Mutating a minibinder against a chlorophyte DUF101 protein

The target is a DUF101-domain-containing protein from core chlorophytes, possibly just one domain of it.

Target sequence: MLLAGGSNLEEAFANAGLGMYNYMTPLTEIVPSCTWDFEVEGHDEQSLLYNFLDELLFVFSTDLLVCCELEVLHLDRETWKIRACGKGENFVRGQHASGTEIKAITYSAMQITEKDNDAEVFVIVDI

Starting minibinder: GPKIRLDLDENESIVVDADDVTEDELLEFLKERLGISSESLEKALEAFFEAVESGRKKKKLLNIARSKGKFFAITYDEDQ

Predicted complex (target, then binder):
Amino acid sequence: MLLAGGSNLEEAFANAGLGMYNYMTPLTEIVPSCTWDFEVEGHDEQSLLYNFLDELLFVFSTDLLVCCELEVLHLDRETWKIRACGKGENFVRGQHASGTEIKAITYSAMQITEKDNDAEVFVIVDI
Amino acid sequence: GPKIRLDLDENESIVVDADDVTEDELLEFLKERLGISSESLEKALEAFFEAVESGRKKKKLLNIARSKGKFFAITYDEDQ
């Protein structure tokens, strides 16, 4: 049990996604009424993070889905795949406050570091 | 002139004129506030300001996230 739950990188990736959504609309008013699962793939650690965040932008732009809870259920370091689960709802203009649009994820300043009980992620996005 | 916004906590945002703060001053201020390793933060800030200087000077956001449920944002906005 603790072996499966001791993954710091999965938590940091999920928090980067939540931080991105929170910038676009405050998550305190998002109800976790809907659940969806998704998978993304990369070819190394950075491209995996890029594609993970880009998928979150894609679902917001196409379906208006915003996660207030997000979990990376599995991050495979041999295949560079993520399986994740988001909980939230559709963004509704007039109900949810609007922040600023995020236009693109970039590789500039991207850092992913792991320590014993902490992981850190740095990503520049265009807004 | 250009502004830097720091979103440090759920209810704490700080806005400063970019011309009134150096990268080193920002680094020292943030090191204690974010609980992030100094080397990683310094590298990120250097690259962030380099990206701002080399681009078309658009709005940029540095998204910082940790395991254990914390995330922060640093926004550069030239249009003010």

All structures and binding effects here are computed, not measured, with each verdict resting on a model's assessment of the predicted interface.

The first mutant, L62A+R66K, is predicted to be strongly deleterious relative to the starting design. Both positions lie in the binder's third strand, which pairs with a target strand. L62 only grazes target F122, V123 and I124, and alanine makes similarly faint contacts. K66 keeps the backbone hydrogen bond to target N15 but loses arginine's salt bridge to D118, while the binder loop at I36 and S37 gives up contacts with target F122 and E120. Neither mutation can be blamed alone, and the starting design remains the incumbent.

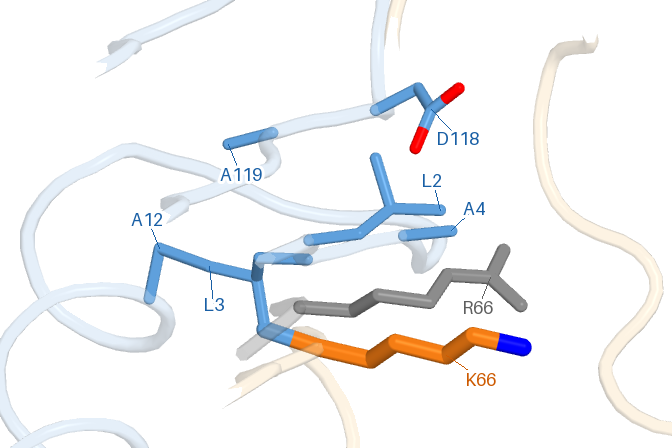
R66K near target A12, D118 and A119, with the old side chain in gray, the new one in orange and target residues in blue. These views use one predicted model apiece and draw its polar contacts as dashes; the description keeps to bonds found in a majority of the models.

With N63L+F72Y, predicted binding is improved. Binder N63, in the third strand, hydrogen bonds to the backbone of target A16. Leucine trades that bond for packing against A16, G19, M20 and V123, keeping the backbone pairing with V123. Binder position 72 has no steady target contact either way, and binder T75 gains a hydrogen bond to target Y23. A greasy side chain filling a nonpolar patch between helix and strand is the likeliest explanation, though F72Y may contribute. Both mutations carry forward in the new incumbent.

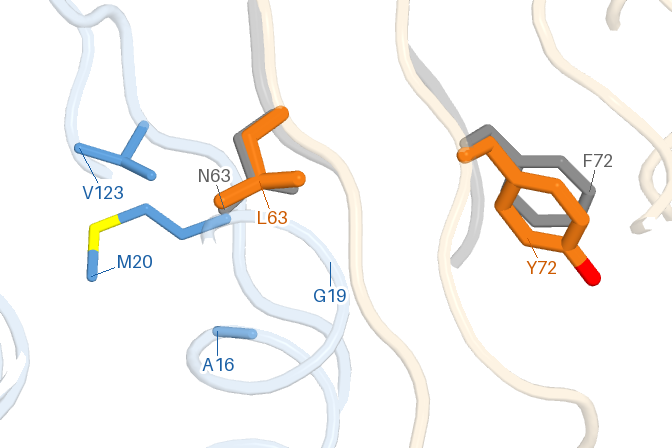
N63L+F72Y, shown with target A16, G19, M20 and V123.

L63V+F71L is predicted to be deleterious. Valine still pairs with and packs against target V123, but no longer reaches A16, G19 or M20. In the binder's fourth strand, F71 lies across target helix residues N15, L18, G19 and N22, of which leucine touches only G19. Both replacements are hydrophobic, so the problem is probably lost reach, in unknown proportions. The incumbent stays.

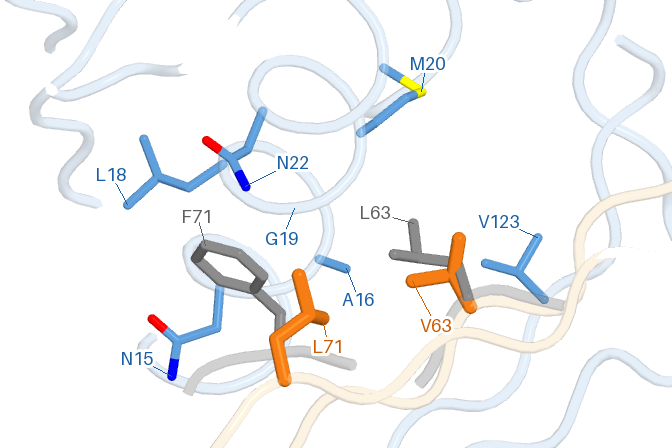
L63V+F71L beside target N15, A16, L18, G19, M20, N22 and V123.

Predicted binding is reduced by I64T. This third-strand isoleucine rests against target F122. Threonine keeps that contact and adds a hydrogen bond to the backbone of V121, but a smaller, more polar side chain is presumably a poorer partner for an aromatic ring. The extra bond does not appear to compensate, and I64 is retained.

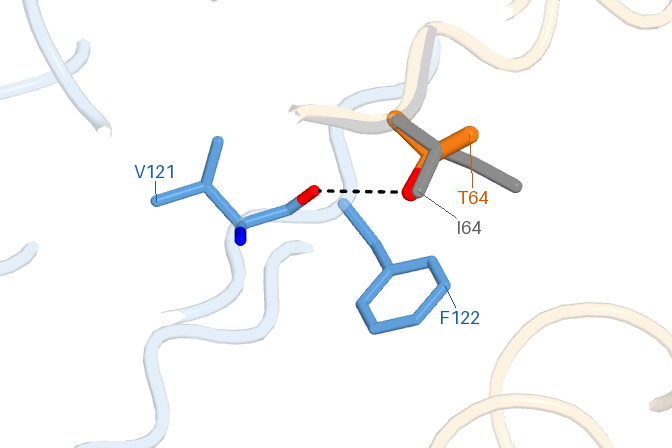
I64T next to target V121 and F122.

For F48I, the prediction is deleterious. F48 extends from the binder's second helix onto target I124, which isoleucine hardly reaches. Nearby, binder A44 loses its packing on target F122, and A47 on A109. New contacts, including a backbone pairing of binder K59 with target I127, do not rescue it. The large ring may help seat the whole helix, and it stays in the incumbent.

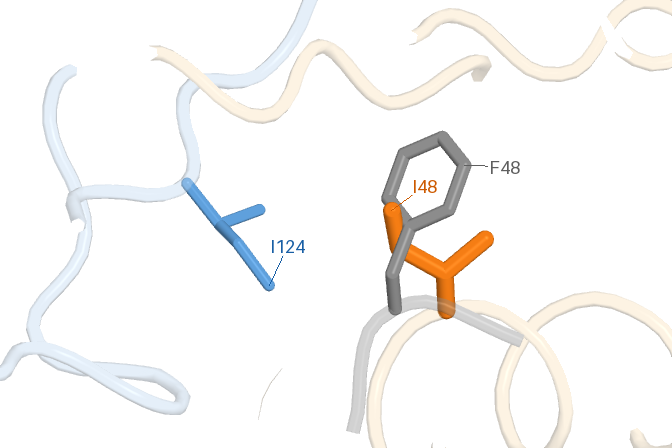
F48I and target I124.

L61V is predicted to be beneficial. At this third-strand position, valine and leucine touch the same target residues, Y23, V125 and I127, and both pair with the V125 backbone. The differences lie elsewhere: binder L63 shifts from target A16 and G19 toward V125, and binder R5 and S40 gain hydrogen bonds to target Y23 and E120, respectively. The smaller side chain may let the neighboring residues settle more comfortably. L61V joins N63L and F72Y in the incumbent.

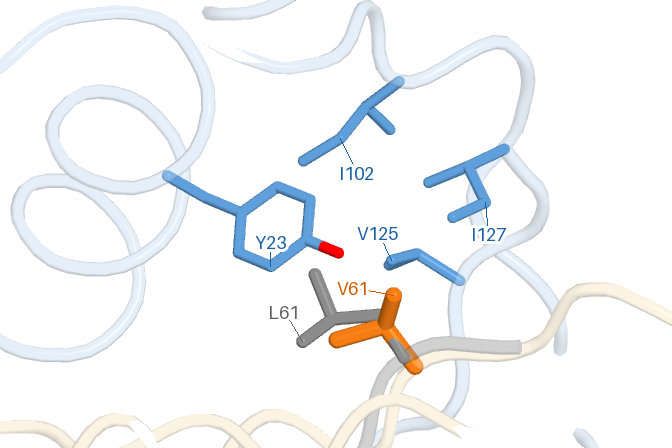
L61V among target Y23, I102, V125 and I127.

V61I sharply reduces predicted binding. Isoleucine keeps all of valine's target partners, and the only contact lost is between binder L63 and target V125, which hardly explains so large an effect. Isoleucine and valine are both beta-branched and well suited to strands, so strand preference alone is an unlikely answer. Since leucine also trails valine, my inference is that space here is tight. V61 stays.

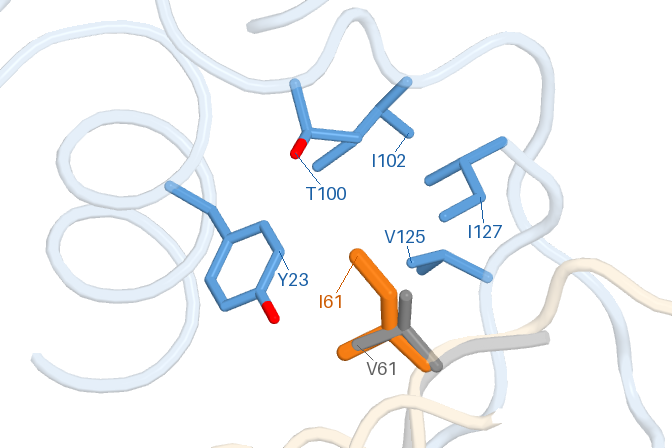
V61I surrounded by target Y23, T100, I102, V125 and I127.

The mutant A47L+A51N comes out strongly deleterious in the prediction. On the binder's second helix, A47 sits against target A109 and A51 brushes I124. The binder shifts, with L47 now packing on target M1 and F122 and N51 finding no steady partner. Backbone hydrogen bonds from binder S37 and S40 to target E120 and Q111 disappear. This close-fitting helix face may lack room for larger residues, though either mutation could be responsible. Neither is kept.

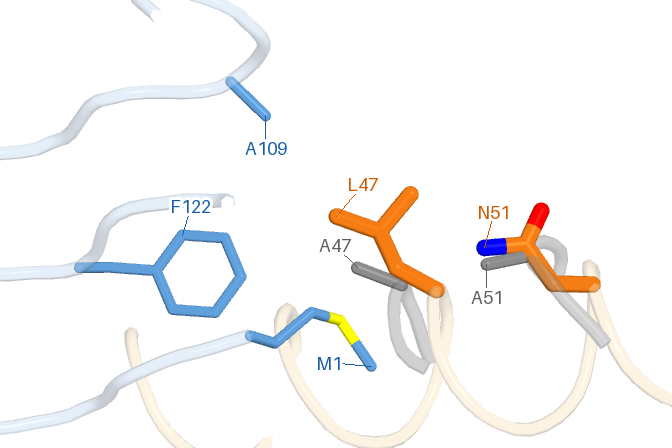
A47L+A51N near target M1, A109 and F122, with the old binder overlaid on the new pose.

A51S on its own is predicted to be neutral. Serine brushes target I124 just as alanine does, and binder S40 loses its hydrogen bond to target E120 without evident cost. A small polar residue therefore seems acceptable at this edge of the helix, though that does not settle whether asparagine would be. The incumbent keeps alanine.

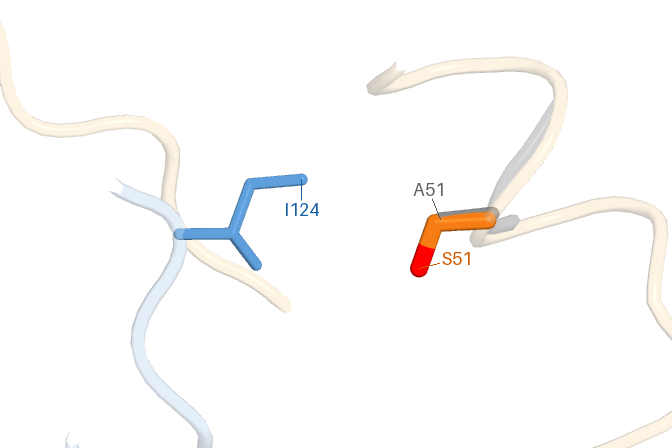
A51S alongside target I124.

Predicted binding is greatly reduced with S67Y. In the loop after the binder's third strand, S67 packs on target N8 and A119, hydrogen bonds to D118 and the A119 backbone, and pairs with A119 through its own backbone. Tyrosine loses all of this and touches G6 instead. The binder moves, and its residues 61 and 63 make backbone hydrogen bonds with target M1. The ring probably cannot fit where the small hydroxyl side chain tucks in, so serine stays.

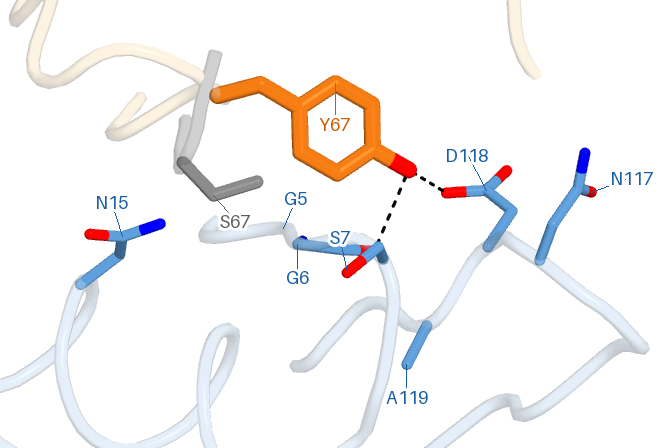
S67Y near target G6, N15, D118 and A119, with the old binder overlaid on the new pose.

R66L leaves predicted binding essentially unchanged. Leucine keeps the backbone hydrogen bond to target N15 and packs on E120. Target D118 loses its bonds to binder R66 and S67 but picks up a salt bridge from binder K68. Arginine's salt bridge thus looks replaceable, which cautions against blaming its loss for the L62A+R66K result. With no gain, the incumbent keeps R66.

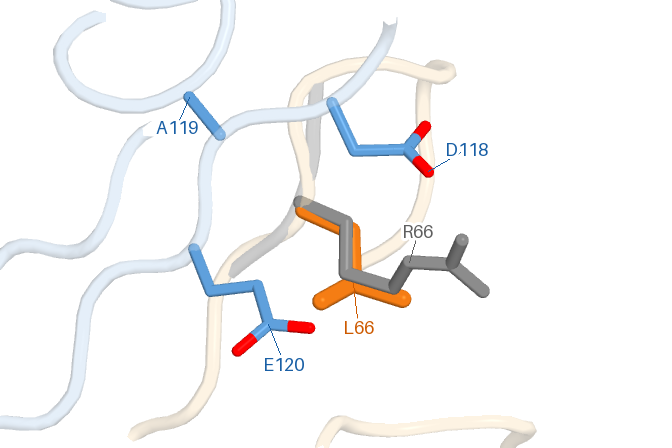
R66L with target D118, A119 and E120.

L63R+K70P is predicted to be severely deleterious. The model can no longer place the binder with confidence, so there are no new contacts to interpret. In the incumbent, L63 packs on target M20, V123 and V125, while K70, in the fourth strand, only skims N15. Arginine would bring a charge into a nonpolar site, and proline could distort its strand. Either might suffice, and both are dropped.

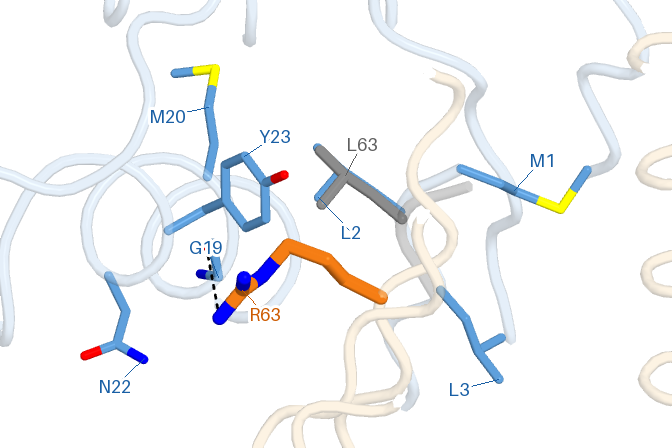
L63R, with target M1, L2, L3, G19, M20, N22 and Y23 drawn.

Under S37G+K43N, predicted binding falls steeply. Binder loop residue S37 hydrogen bonds to target K115 and, through its backbone, to E120, while K43 in the second helix packs on Q111. Neither replacement holds a steady contact. The pose shifts, and binder S40 loses contacts with target Q111 and F122. Glycine may loosen the loop and asparagine may be too short, but the effects cannot be separated. The incumbent stands.

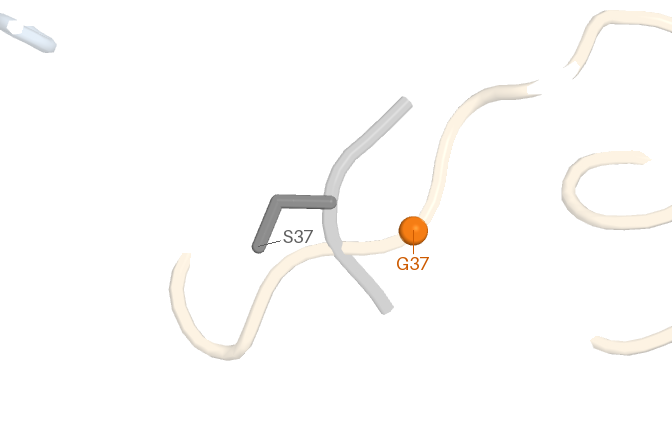
S37G with the old binder overlaid on the new pose, and no target residue near enough to draw.

I36N+S37Q is predicted to be deleterious. Binder I36 packs on target F122, beside the hydrogen bonds from S37 to K115 and E120. Neither new amide side chain finds a steady partner, and the binder adopts a different pose. The loop plausibly helps position the binder by combining a hydrophobic contact with short-reach polar ones, although S37 is changed only alongside other residues. Both originals stay.

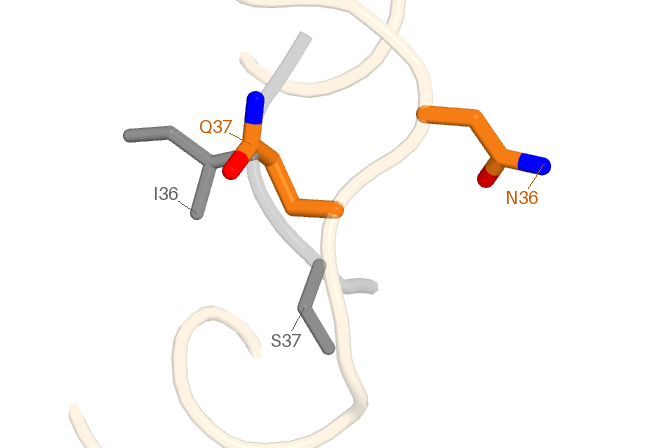
I36N+S37Q with the old binder overlaid on the new pose, and no target residue near enough to draw.

E10A makes no appreciable difference to predicted binding. This binder loop glutamate is only in glancing contact with target T28, and alanine has no steady contact at all. The position appears peripheral, and the incumbent is left as it is.

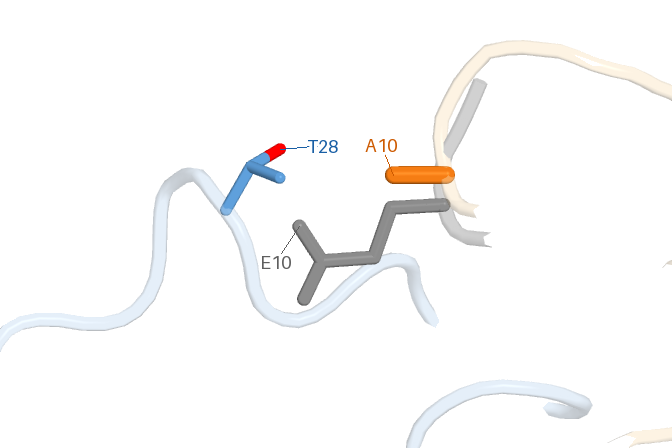
E10A and target T28.

For K43E+L63P, the predicted effect is strongly deleterious. No reliable pose emerges. K43E reverses the charge of the helix residue that rests on target Q111. Proline at 63 removes leucine's reach toward target M20, V123 and V125, and lacks the backbone NH that strand pairing uses. A broken pairing with V123 is a reasonable suspect, though K43E may share the blame. Neither mutation is adopted.

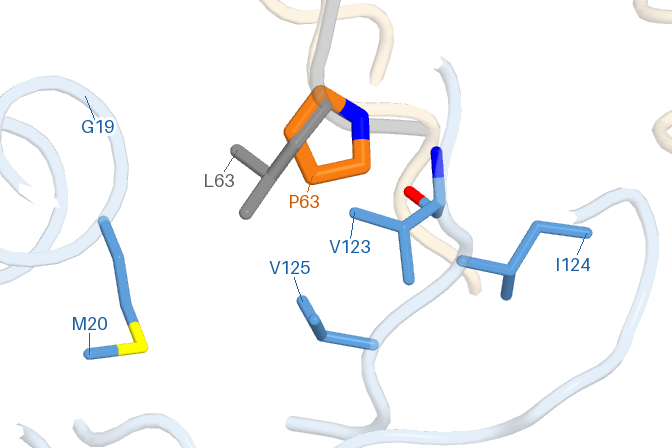
L63P laid onto the incumbent's pose, with target G19, M20, V123, I124 and V125.

The best design overall is the starting sequence with L61V+N63L+F72Y. Its predicted binding is much improved over the start, and its interface is modelled with confidence.

Final sequence: GPKIRLDLDENESIVVDADDVTEDELLEFLKERLGISSESLEKALEAFFEAVESGRKKKKVLLIARSKGKFYAITYDEDQ

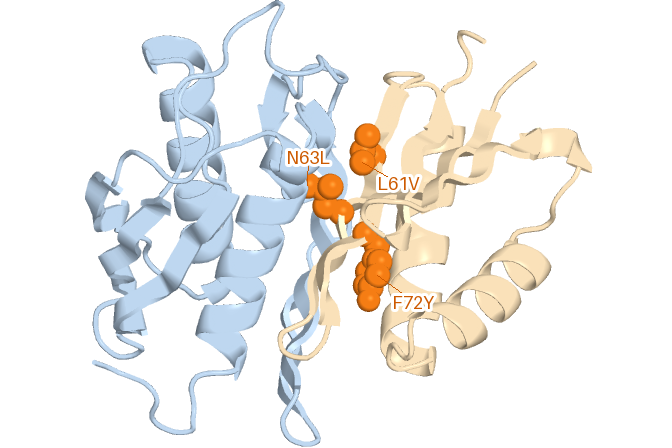
The whole final complex, with the target in pale blue, the binder in pale orange and side chains that differ from the start as orange spheres.

For this target, the predictions favor a binder strand whose backbone pairs with target A119, V121, V123 and V125, using binder residues 67, 65, 63 and 61. Its side chains should be closely sized: a compact valine at 61 against target Y23, V125 and I127, leucine at 63 against M20, V123 and V125, a hydrophobic isoleucine at 64 on F122, and a small serine at 67 by D118 and A119. Around that strand, the favored design keeps aromatic rings at binder 48, on target I124, and at 71, on the target helix. It also keeps I36, S37 and K43 against target F122, E120 and Q111, and a small residue at 47 against A109. The evidence for binder positions 36, 37, 43, 47, 63 and 71 comes from paired mutations and is less certain.

The predictions tolerate alanine at binder 10, serine at 51 and leucine at 66. They argue against extra bulk at 61 or 67, a smaller side chain at 48 and a polar one at 64, and more tentatively against charge or proline at 63 and enlarging the helix face at 47 and 51.